The binder covers a patch of NADH:ubiquinone oxidoreductase from Chromatiaceae where a short helix exposes a valine and a methionine, and a nearby loop presents leucine, proline and tryptophan. Arginines and a stretch of asparagines and glycines border this greasy surface.

Target sequence: MRKLAALVLLVISAPLTGNNDGLIDDFNDESSSSRLGTDWRLVTDRVMGGVSDARMQRRSVDGQRALCLSGAVSLENNGGFVQINLDLSRSGLLDASAFDGVRLVARGNDAEYNVHLKTPATRLPWQSYRATMTAGPAWQEHRLPFASFHPHRLVPALDPARLKRLGIVAIGRAMSADICIAEIGFYQDPPAQ

Starting binder, a 63-residue minibinder with three helices: SDEELERDIQDTYEQIAAVEDDSDEYKELRDELADLLRELYYRQYGVPSDHMTNQEIIYFFLM

This is the structural model for those sequences.
Amino acid sequence: MRKLAALVLLVISAPLTGNNDGLIDDFNDESSSSRLGTDWRLVTDRVMGGVSDARMQRRSVDGQRALCLSGAVSLENNGGFVQINLDLSRSGLLDASAFDGVRLVARGNDAEYNVHLKTPATRLPWQSYRATMTAGPAWQEHRLPFASFHPHRLVPALDPARLKRLGIVAIGRAMSADICIAEIGFYQDPPAQ
Amino acid sequence: SDEELERDIQDTYEQIAAVEDDSDEYKELRDELADLLRELYYRQYGVPSDHMTNQEIIYFFLM
Repeated sequence: MRKLAALVLLVISAPLTGNNDGLIDDFNDESSSSRLGTDWRLVTDRVMGGVSDARMQRRSVDGQRALCLSGAVSLENNGGFVQINLDLSRSGLLDASAFDGVRLVARGNDAEYNVHLKTPATRLPWQSYRATMTAGPAWQEHRLPFASFHPHRLVPALDPARLKRLGIVAIGRAMSADICIAEIGFYQDPPAQ
Repeated sequence: SDEELERDIQDTYEQIAAVEDDSDEYKELRDELADLLRELYYRQYGVPSDHMTNQEIIYFFLM
């Protein structure tokens, strides 16, 4: 008993904890809610009077269950975005400080998309922390370090201990949006030696 | 206070995202958002925003 307890603690400690930790959603089950108990929402520039058009759909794409954003971003009426977003906690904030960044498995139309993060420091709707990715036509993993999320219209750097919301955003130009996400969550680099 | 204004702006923005497009509630919330943004404009620039329509003041801040 005493010898086995010590060995169990050593075996459990680090390299086996990463693969399922930090998963937000893999779209695999009957539930429309994320693993965090929150729901994805479609938001367009209609909130500001724009006329962009979009759909959010759960689909199977090349054998992968996915959440897909499709539509047309228009700059008319001073608009220019479509997005899907997710609250990262039902009632508070998500502490992702044990992780090194956002990981997603995506495919799309070779366009550039933003990933936006909100925190209590993003007090106004136009403030966010932003990183970019290009969604090619084949399923590909993207790893976006927290350090690559730059503040937009605010000063403090991103605090990964206090995450409020995550968004996948097509913004800033007239474009077709066509992106599917098969997995989204956080990743952890291998331990330093 | 500035914190109250910021909270009211964020709350109104979220409510607009939750209502049916072109509903009476949508239009009322958009007008409320514009009023809040005109107050923010006045606090930041010290002059009225009379030269801007409601759509223009919304665009000024959200873009």

All the structures and binding changes here are computed predictions, and none has been measured. Each candidate adds a mutation to the best design so far, which I call the reference, and is compared with it. Mutations are always in the binder.

Predicted affinity for the target after A17V is greatly improved. In helix 1, A17 touches only target V43. Valine keeps that contact, reaches target R41 and V47, and has a backbone hydrogen bond with target R46. The likely explanation is that its branched side chain fills space that alanine leaves empty. A17V is carried forward.

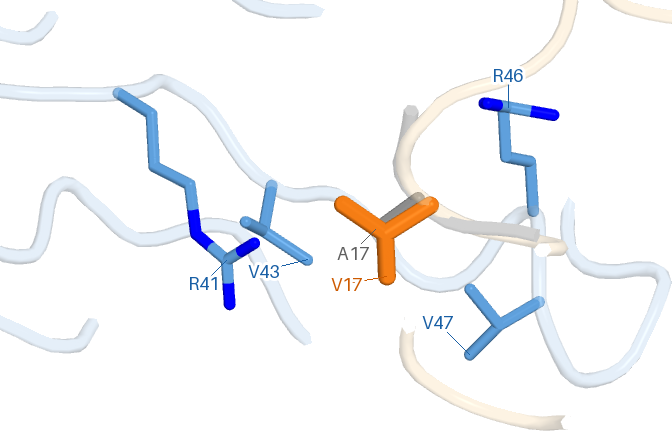
A17V with target R41, V43, R46 and V47, showing the old side chain in gray, the new one in orange and target residues in blue. Here and below, any dashes link polar atoms that lie close in one sampled model; the text follows the consensus of the predictions, so the two can differ.

The modeled complex suggests that Q55F loosens binding sharply. From helix 3, Q55 hydrogen-bonds to the backbone of target M48 and N77. Phenylalanine lies against target G49, N77 and N78 but cannot form those bonds, and binder R30 also loses its contacts with target V47 and M48. Exposed backbone probably suits an amide better than a nonpolar ring, and the reference keeps Q55.

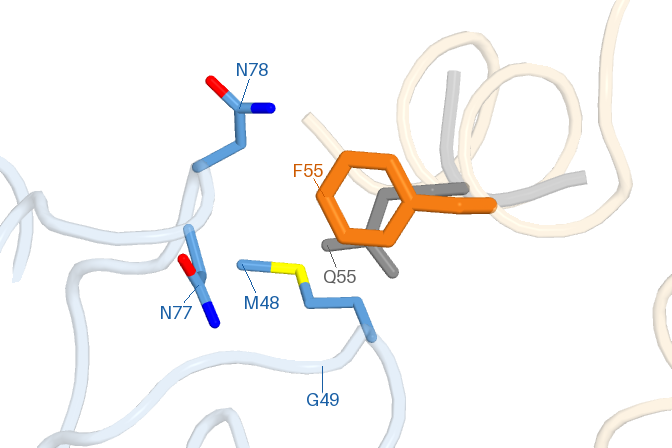
Q55F beside target M48, G49, N77 and N78.

Taken on its own, Y59F appears binding-neutral in the model. Either ring at this helix 3 position rests against target N78, so the tyrosine hydroxyl, which is the only difference between them, seems to add little. Y59 stays.

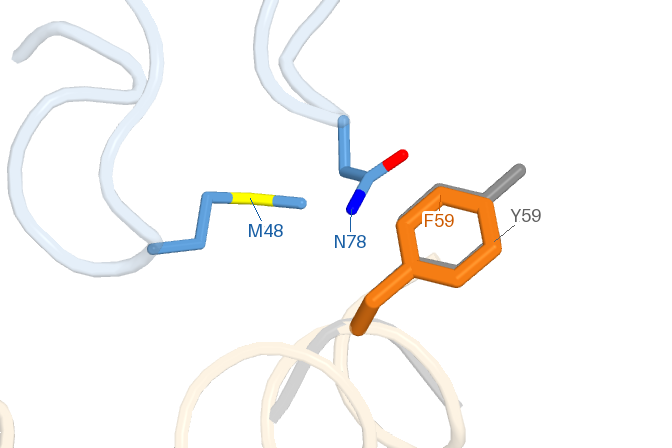
Y59F with target M48 and N78.

The predicted outcome of I16L is no real change in binding. Both isomers contact target V47 from helix 1. This candidate loses position 16's backbone hydrogen bond with target R46, binder R30's contacts with target V47 and M48, and binder Q55's bond to target N77. The contacts do not explain why these losses cost so little. I16 is retained.

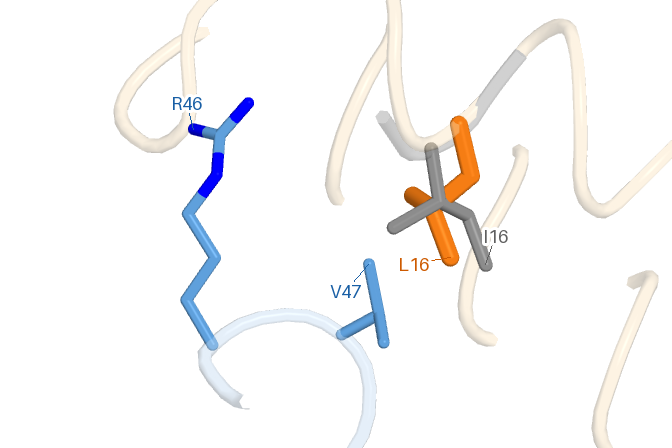
I16L next to target R46 and V47.

After L62F, computed affinity is improved. In helix 3, L62 sits against target M48 and W126. Phenylalanine keeps both and extends to target V47 and P125, plausibly spanning the hydrophobic surface between the target's helix and loop more fully. Elsewhere, binder Y26 gains contact with target R46, binder R30 and M63 come away from target M48, and binder Q55 loses its bond to target N77. L62F joins A17V in the reference.

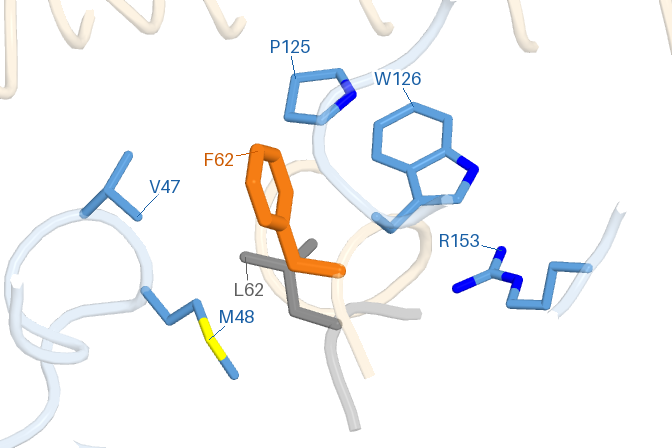
L62F among target V47, M48, P125, W126 and R153.

Modeling suggests that F61W does not change binding relative to this new reference. Both helix 3 residues lean on target W126 and have a backbone hydrogen bond with target R153. The larger indole finds no new partner, and F61 stays.

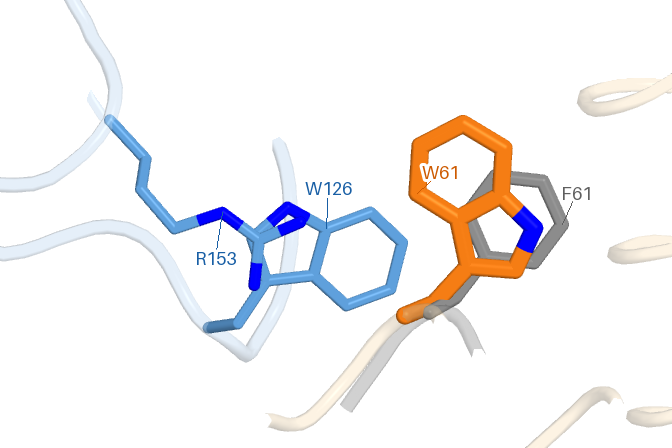
F61W with target W126 and R153.

By itself, D21N looks neutral for predicted binding. D21, in the loop after helix 1, forms a salt bridge with target R46. Asparagine still touches that arginine but lacks the charge, and the backbone hydrogen bonds linking binder I16, V17 and V19 to it disappear. Water may compensate for these polar contacts, though that is a guess. The mutation is not kept.

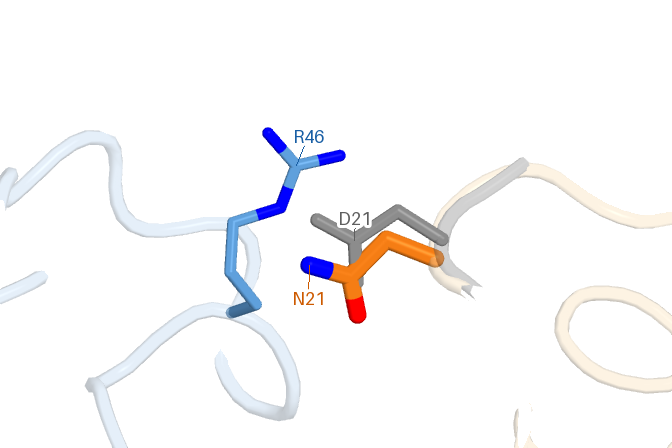
D21N beside target R46.

The outcome of Y26Q is a predicted gain in binding. From helix 2, Y26 lies against target R46 and hydrogen-bonds to its backbone, whereas glutamine only grazes target R46 and V47. The neighbors take over: binder D22 forms a salt bridge with target R46, and binder R30 bonds to that arginine's backbone and contacts target V47. Binder I16, V17 and V19 lose their backbone bonds with target R46. The benefit therefore seems indirect, perhaps because removing the ring lets the surrounding side chains settle more favorably. Y26Q enters the reference.

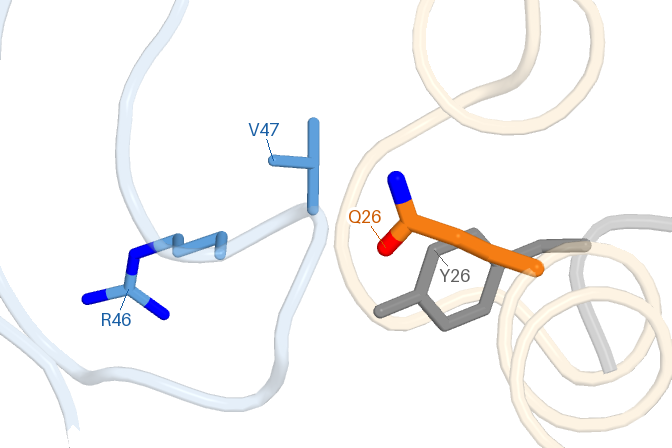
Y26Q with target R46 and V47.

Expected affinity after F60H is essentially unchanged. This helix 3 position has only a glancing contact with target R153, before and after, which may be why a more polar ring makes little difference. F60 remains.

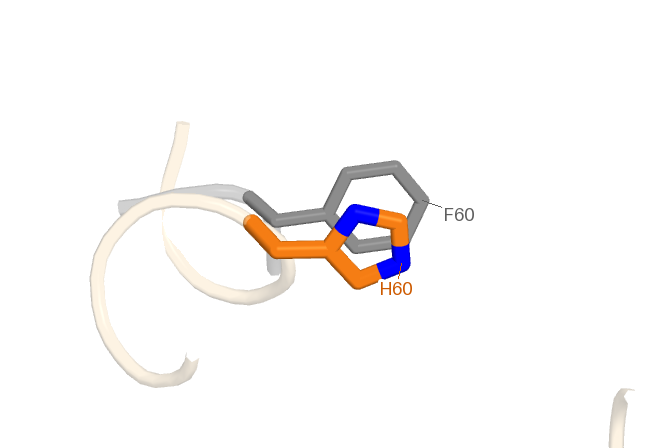
F60H, with no target residue near enough to be drawn.

The modeled complex indicates that Y59G leaves binding about where it is. In the current reference, Y59 rests on target M48 and N78, while glycine hardly reaches either, and binder M63 loses contact with target G80. Together with Y59F, this suggests that the whole side chain contributes little despite sitting in the interface. The reference keeps its tyrosine.

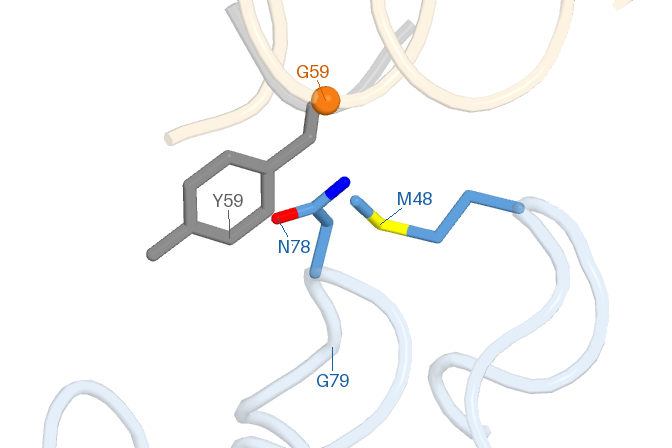
Y59G near target M48, N78 and G79.

Considered alone, I58M appears neutral for modeled binding. Isoleucine and methionine both meet target M48 from helix 3, so either hydrophobic shape seems adequate. Binder Q55 gains contact with target N77, and binder E6 loses its salt bridge with target R123. I58 stays.

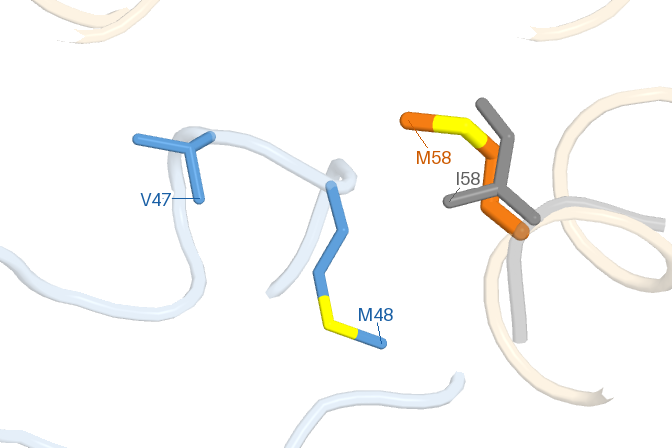
I58M with target V47 and M48.

For E56Q, the computed result is no real change in binding. Glutamate and glutamine alike just brush target N78 from helix 3, so the charge has no evident partner to lose. The candidate is set aside.

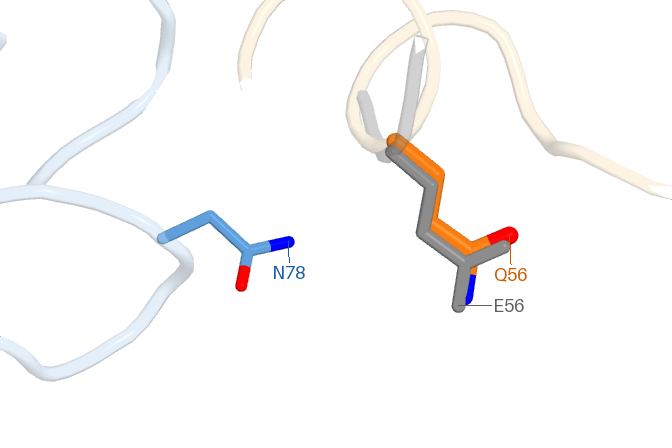
E56Q near target N78.

Predicted affinity after F61Y is about the same. Tyrosine preserves the contact with target W126 and the backbone hydrogen bond with target R153, as tryptophan does. Any of these aromatic rings seems able to do the job, and the reference continues with F61.

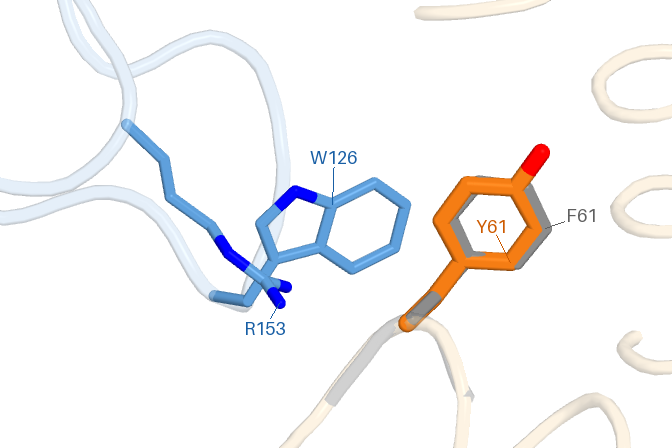
F61Y beside target W126 and R153.

The model suggests that Q10M, versus the reference, does not alter binding. In helix 1, Q10 only skims target R123, L124 and P125, while methionine settles against them. The closer fit brings no clear benefit, for reasons the contacts do not reveal. Q10 is retained.

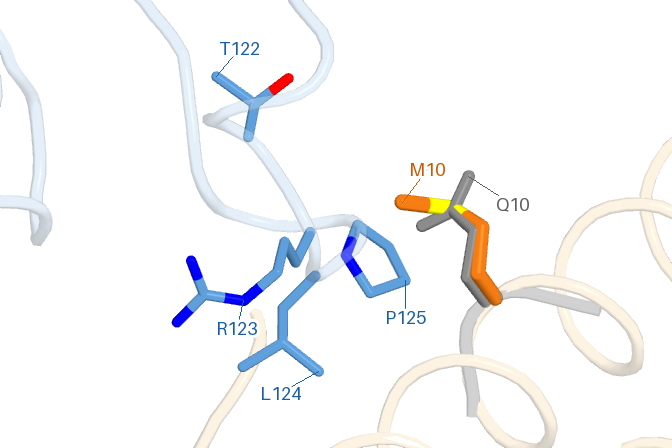
Q10M with target T122, R123, L124 and P125.

On its own, L40M is predicted to be binding-neutral. L40 contacts target W126 from helix 2, and the longer methionine also reaches target L124. Its greater flexibility may offset the added contact. L40 stays.

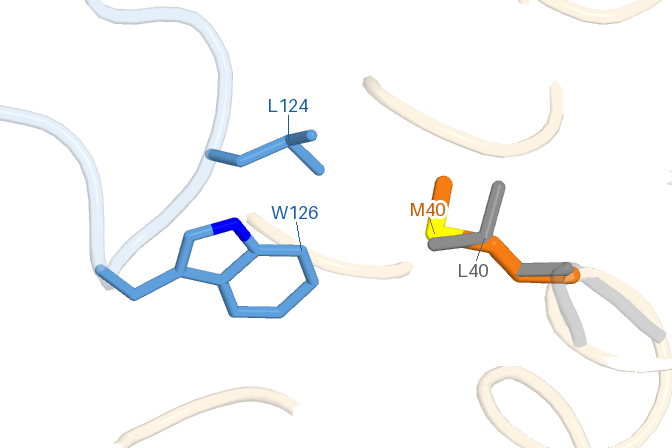
L40M next to target L124 and W126.

The expected outcome of D8E is no real change in binding. Neither acid at this helix 1 position makes a lasting contact with the target, so the extra methylene presumably has nothing to act on. The reference is unchanged.

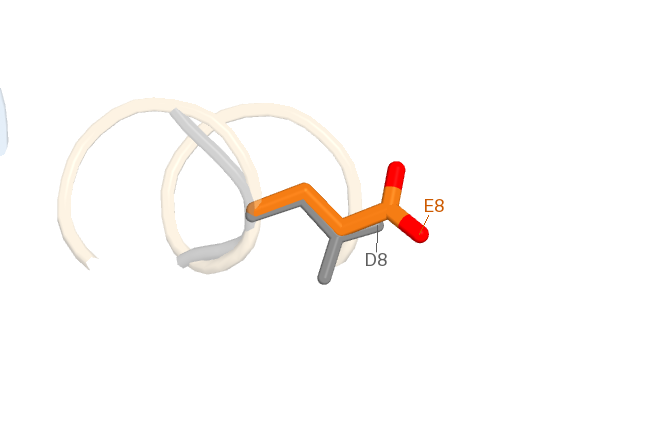
D8E, with no target residue close enough to show.

Computed affinity after R30L is reduced. From helix 2, R30 hydrogen-bonds to the backbone of target R46 and lies along target V47, M48 and G49. Leucine retains only the contact with target M48, and binder M63 comes away from target G80. Arginine probably suits this spot because it combines a long aliphatic stem with a hydrogen-bonding tip, while leucine is shorter and has no such tip. R30 is kept.

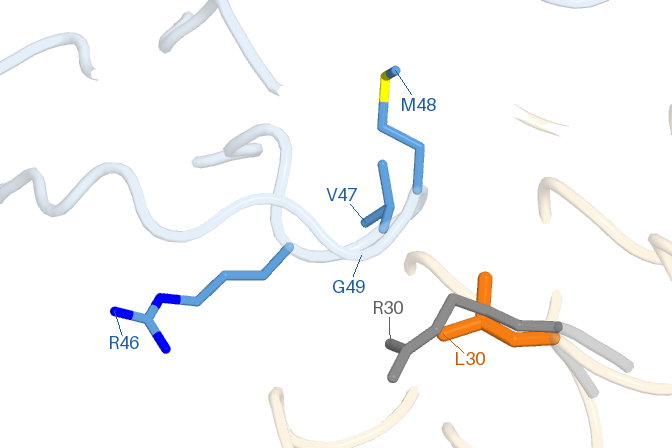
R30L with target R46, V47, M48 and G49.

The best design of the series carries A17V, Y26Q and L62F. It is predicted to bind far better than the start, and its interface is modeled with confidence.

Final sequence: SDEELERDIQDTYEQIVAVEDDSDEQKELRDELADLLRELYYRQYGVPSDHMTNQEIIYFFFM

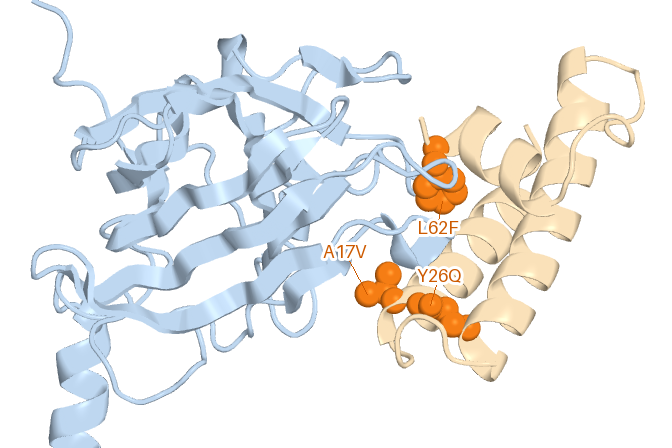
The whole final complex, with the target in pale blue, the binder in pale orange and the side chains that differ from the start as orange spheres.

For this target, the predictions favor well-fitted hydrophobic side chains at binder positions 17 and 62: valine over alanine against target R41 and V43, and phenylalanine over leucine across target M48, P125 and W126. Around them, binder positions 16, 40 and 58 accept the similar hydrophobic residues tried, and position 61 accepts phenylalanine, tyrosine or tryptophan. Binder I9, Y13 and L37 also cover the greasy patch, and binder E14 pairs with target R41 and R165, but no candidate tests them.

Along the target's exposed backbone, from R46 to G49 and at N77, the predictions favor side chains that can hydrogen-bond, namely arginine at binder position 30 and glutamine at 55. At binder position 26 they prefer glutamine to tyrosine, apparently because it lets binder D22 and R30 engage target R46. Avoid trading the polar side chains at 30 and 55 for nonpolar ones, as in R30L and especially Q55F. Expect little from binder positions 8, 10, 21, 56, 59 and 60, where the mutations tried leave predicted binding about the same, even when contacts are gained or lost.